An arginine on the target's tail stands out at this binding site, offering both a positive charge and a long side chain to lean against. The target is a STAS domain-containing protein from an unclassified Streptomyces, and the design is a 63-residue helical minibinder. Every structure and binding effect described here is computed, and none has been measured.

Target sequence: MSYDQPRIEVLLDQDEVRVVVLSGEFDIDNVEPVREVLTAAARDGVRRVVDVTRLVFADSSLLTTLLASRRDGPLVLAGPVPPQFAQLLRLSSAESVLEIAPTLDDARSFRPSPRRDP

Starting binder: PEWMRVYRDLRRMLEGVDVNNIKQIRGLKDLVKVIKQFYEDEPEAVEKFEGIIEELDELEAAN

Backbone model:
């Protein structure tokens, strides 16, 4: 029986921003719904913010999913980034290609600066 | 250049991989593939990232 069920919560659009909140533990077995939600938001033309503050654990499959979604448009992560995920981002150098704002409020108002696009 | 630091970090991840852990090998390969897409305009970087992918392919085939 699993006690750390992954959870994806999509907040109502505000100011053409859609916030996707990720909670719990993510791996290859449960990242597909994350990809689906992010693809749908891109199709709807809203600015996409992923709130990562409630992640307990994430492996490279979540990171790959977030990076791959950059093909569909800009994406901003809202911190503070939990320590386990922060270490993954640092070890992989993904911070070089992901926009990370310190808070959700910062992420909502974030104007994407040019980082590398896929 | 930025891509060289990215390459060194991914190289360290490859060197730390458990050669018997097929899920870890496949996961890292997928990650390097997506990171490479951000550097398609840097031929040297693409060459280096493809080298990592090739090593991961070899590890996967050995399982």

That arginine, R116, forms salt bridges with the binder's D41 and E42. The binder's second helix lays L31, V34, F38 and Y39 across a surface that includes target L63, L67 and V97, while its first helix runs past target S92 and S93. Each candidate is compared with the baseline, the best design so far.

The first candidate makes two substitutions in the first helix, R5K and V6P. Binder R5 only grazes target S93 and S96, and V6 rests against S93. The pair scores above the starting design and becomes the baseline. K5 now hydrogen-bonds to S93 and P6 keeps the packing there, though binder E2 leaves S96. The new bond may help, as may proline's rigidity near the start of a helix, but neither substitution is tested alone.

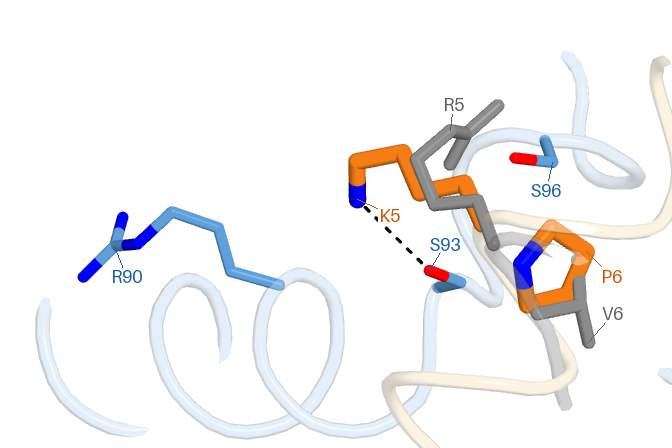
R5K and V6P beside target R90, S93 and S96, with old side chains in gray, new ones in orange and target residues in blue. Here and below, any dashes link polar atoms that lie close in one sampled model; the description keeps to bonds found in a majority of the models.

Next come Y39S and E42K. Binder Y39 lies against target V97 and R116, and E42 pairs with that arginine's charge. This candidate scores far below the baseline, with no reliable placement on the target. Losing the ring and bringing a positive charge near R116 are both plausible causes.

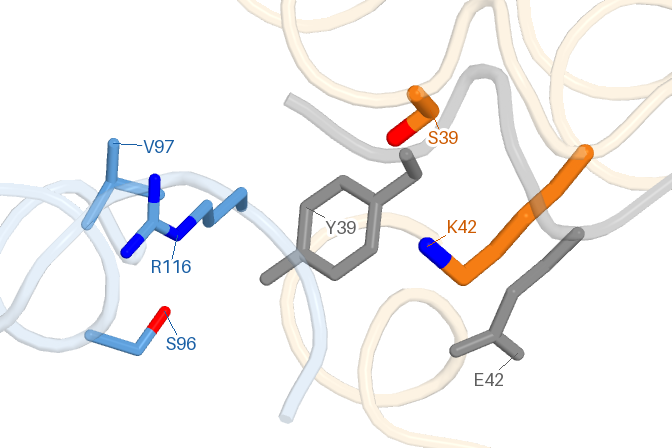
Y39S and E42K with target S96, V97 and R116.

M13F and F38W involve both contacting helices. Binder M13 touches target L91 and S92, while F38 nestles among target L67, R70, V97 and the tail from R116 to P118, with a backbone hydrogen bond to R116. The result lands far below the baseline. Its bound arrangement is uncertain, but either new ring may be too bulky.

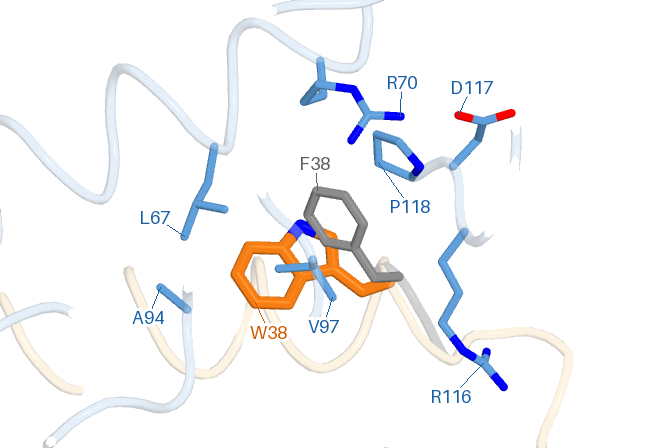
F38W laid onto the earlier design's pose, among target L67, R70, V97 and R116 to P118.

E2Y and D9F replace two binder acids: E2, which in this baseline forms a salt bridge with target R116, and D9, which hydrogen-bonds to target S93. Together they score far below the baseline. Y2 finds no lasting partner, while F9 settles against target L88, L91 and S92. Binder K5 trades S93 for the backbone of target R90, and binder L10 and M13 lose S92. The added hydrophobic contact apparently cannot repay what is disrupted.

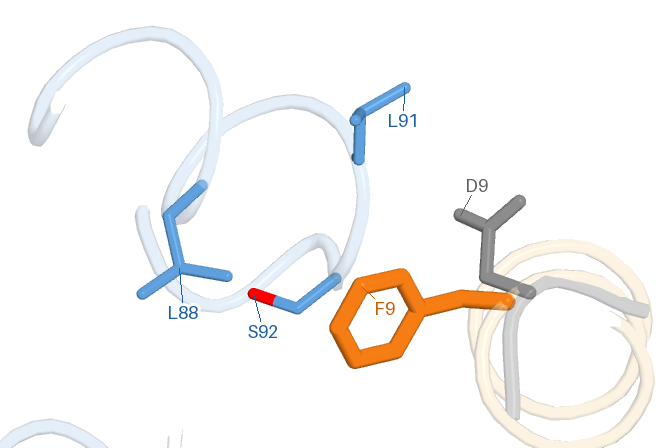
D9F near target L88, L91 and S92, with the old binder laid onto the new pose.

F38Y and Y39W enlarge the neighboring binder rings that share target V97 and R116. The candidate scores far below the baseline and yields no trustworthy picture of the complex. Crowding beside the tail is one possible explanation.

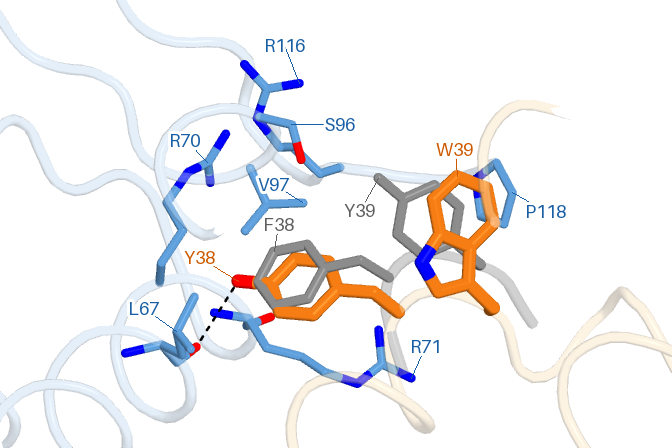
F38Y and Y39W with target L67, R70, V97 and R116.

With F38I and E42A, the ring between target L67 and the tail becomes a branched side chain, and an acid paired with R116 becomes alanine. This combination also falls far below the baseline. Where it sits is unclear, and lost aromatic packing, lost charge or both could be responsible.

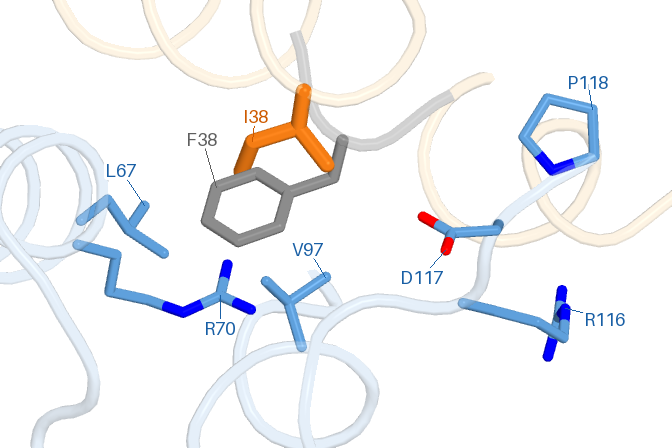
F38I among target L67, R70, V97 and R116 to P118.

Y39F removes only the hydroxyl from the binder ring that touches target V97 and R116. It scores below the baseline. F39 keeps the same neighbors, so the contacts do not explain the drop.

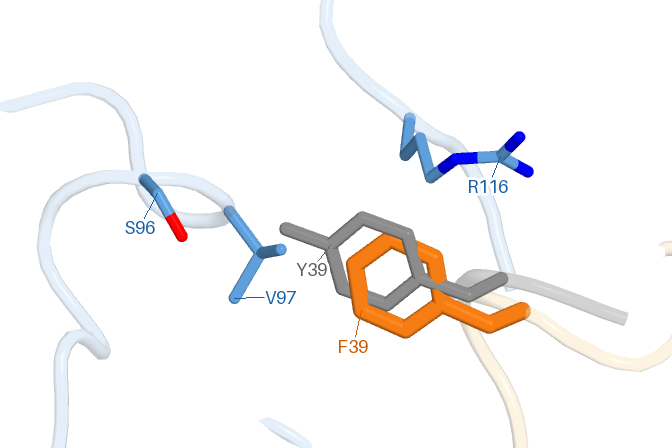
Y39F beside target S96, V97 and R116.

F38Y, now alone, adds a hydroxyl to the ring lodged between target L67 and the tail. That puts the design far below the baseline. Y38 hydrogen-bonds to the backbone of target L67 and R71 and packs against L67, R71, V97 and R115, but gives up R70 and R116 to P118. Binder Q37 gains a backbone hydrogen bond to R71, while Y39 loses V97. Satisfying the hydroxyl seems to pull the ring out of its seat, a reminder that new hydrogen bonds can carry a price.

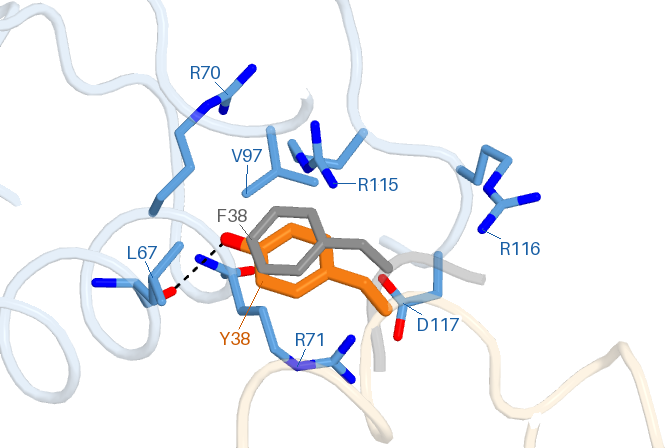
F38Y with target L67, R70, R71, V97, R115 and R116.

D9E lengthens the binder acid that hydrogen-bonds to target S93 by a single carbon. The candidate scores far below the baseline, and its position on the target is unresolved. Since the charge is unchanged, reach probably matters here.

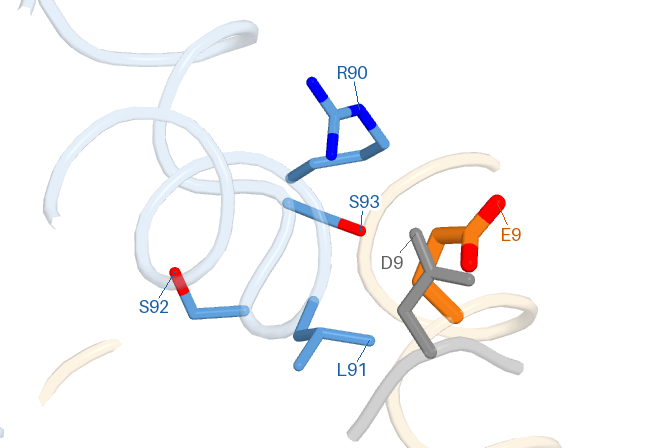
D9E alongside target R90, L91, S92 and S93.

Binder V34 sits against T64, L67 and A68 on a target helix, and V34F puts a ring there. It ends up far below the baseline, without a dependable binding geometry. The helices may approach too closely to admit phenylalanine.

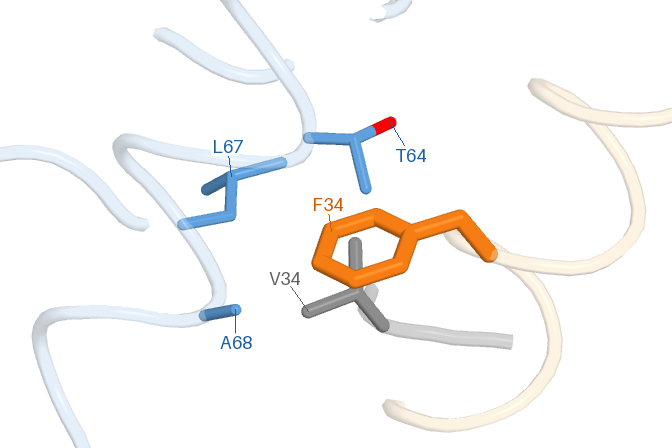
V34F facing target T64, L67 and A68.

K5L and Q37S alter two hydrogen-bonding residues, binder K5 at target S93 and binder Q37 at target R71. The pair scores far below the baseline. L5 merely brushes S93, and S37 hardly reaches target D117 and P118, although binder E42 gains packing against R116. Either missing hydrogen bond could account for the decline.

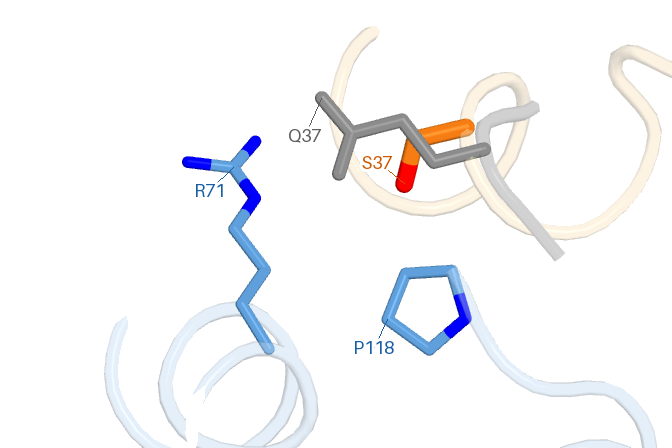
Q37S near target R71 and P118.

P6V and Q37R restore the binder's original valine beside target S93 and replace the glutamine bonded to target R71. This candidate comes in far below the baseline, with no convincing placement. Repulsion between the arginines is plausible, but its effect cannot be separated from the loss of proline.

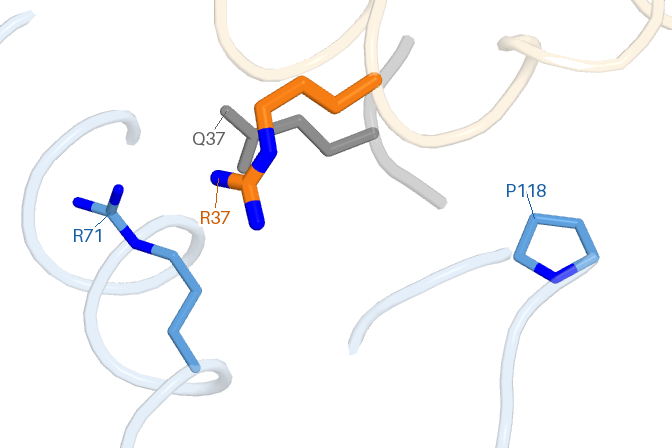
Q37R near target R71 and P118.

L31W swaps the binder leucine touching target L63 for tryptophan. It scores far below the baseline, leaving the modelled complex in doubt. The large double ring likely overfills a space suited to leucine.

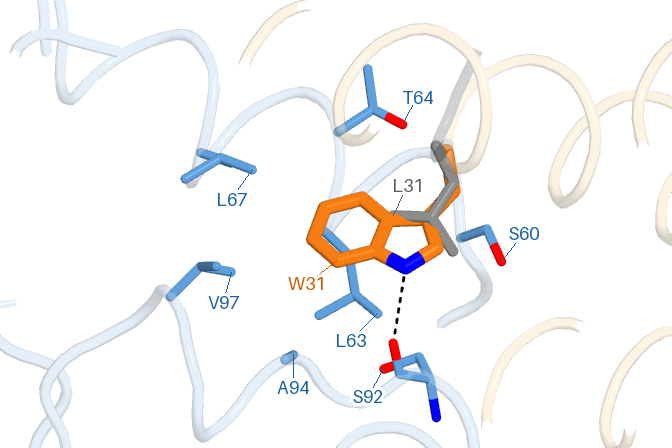
L31W with target S60, L63, T64 and L67.

Y39R places an arginine where the binder's tyrosine meets target V97 and R116. The design drops far below the baseline, and no clear arrangement emerges. A positive charge is probably unwelcome between a hydrophobic side chain and another arginine.

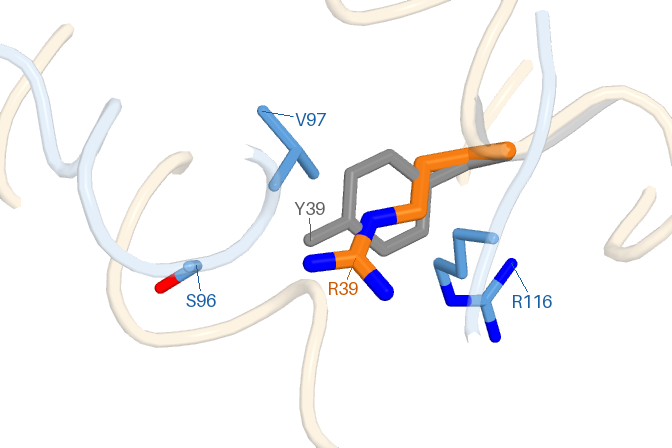
Y39R laid onto the earlier design's pose, beside target S96, V97 and R116.

Y39H offers the same target pair, V97 and R116, a smaller and more polar ring. It too scores far below the baseline, with contacts too uncertain to read. Histidine may lack the broad hydrophobic face this spot appears to prefer.

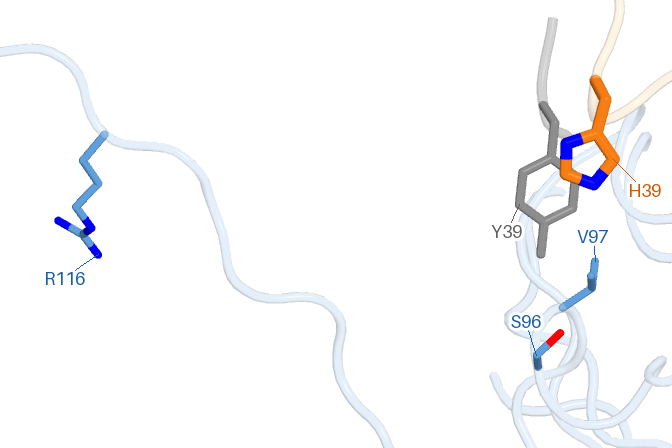
Y39H beside target S96, V97 and R116.

D9S exchanges the binder aspartate bonded to target S93 for a small, neutral serine. The candidate scores above the baseline and takes its place, carrying R5K and V6P along. S9 keeps the hydrogen bond and packs against target S92. Binder K5 swaps its hydrogen bond to S93 for a salt bridge with target E95, while binder P6 and L10 lose their packing on S93 and S92, respectively. A short polar side chain seems to fit this close approach, and removing the acid may free K5 to pair with E95.

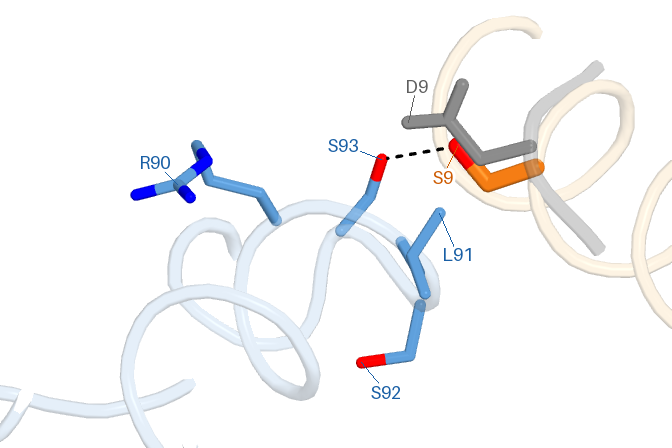
D9S alongside target R90, L91, S92 and S93.

Y39F returns together with N63H. Binder Y39 still lies against target V97 and R116, whereas N63, at the binder's end, has no stable target contact. The pair scores about level with the baseline and is not kept. F39 retains the packing and H63 finds no steady partner. Why Y39F fared worse earlier is unclear, since both the baseline and the accompanying substitution differ.

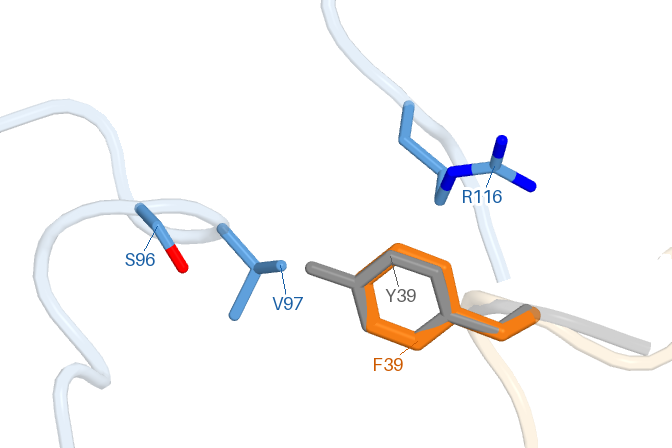
Y39F with target S96, V97 and R116.

E54D shortens an acid on the binder's third helix that makes no sustained contact with the target. It scores much the same as the baseline, which stays in place. D54 makes none either, which probably explains the indifference.

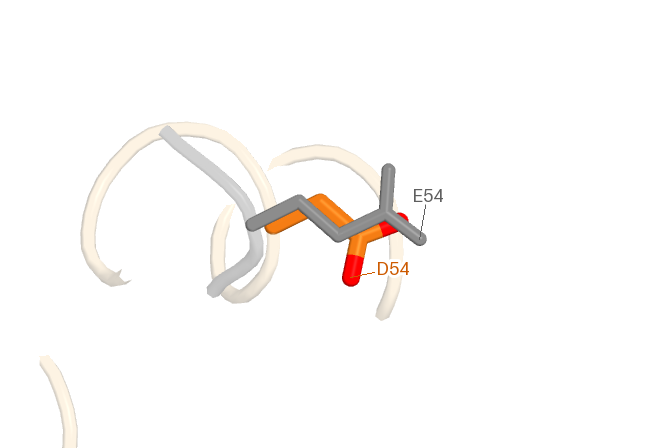
E54D, with no target residue close enough to be drawn.

The best design overall carries R5K, V6P and D9S. It scores far above the starting binder, and its interface is predicted with confidence.

Final binder: PEWMKPYRSLRRMLEGVDVNNIKQIRGLKDLVKVIKQFYEDEPEAVEKFEGIIEELDELEAAN

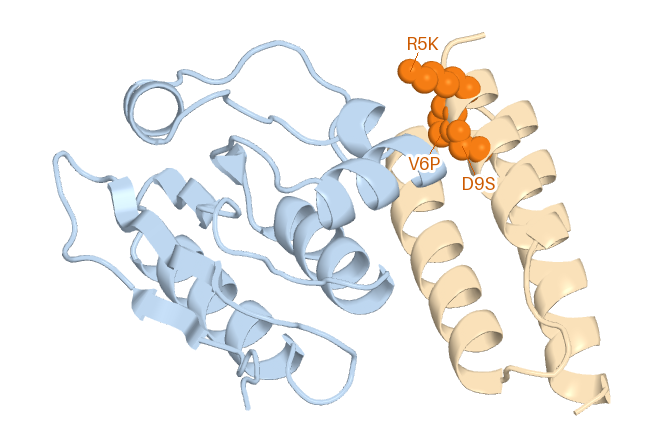
The whole final complex, with the target in pale blue, the binder in pale orange and side chains that differ from the start as orange spheres.

The predictions favor a binder whose second helix fits the target closely. Phenylalanine at binder position 38 spans target L67, R70, V97 and the tail, where even an added hydroxyl is costly. Position 39 prefers a six-membered ring against target V97 and R116, with tyrosine the safer choice and histidine or arginine poor ones. Modest aliphatic side chains, leucine at 31 and valine at 34, fare much better than large aromatics. The best design also keeps acids at 2, 41 and 42 around target R116, methionine at 13 and glutamine at 37, though none of these is tested alone.

On the first helix, the predictions favor a small hydrogen-bonding residue at position 9 beside target S92 and S93, along with the pairing of proline at 6 and a lysine at 5 that can reach target E95. They argue against extra bulk at snug contacts, a longer acid at position 9 and positive charge beside the target's R116.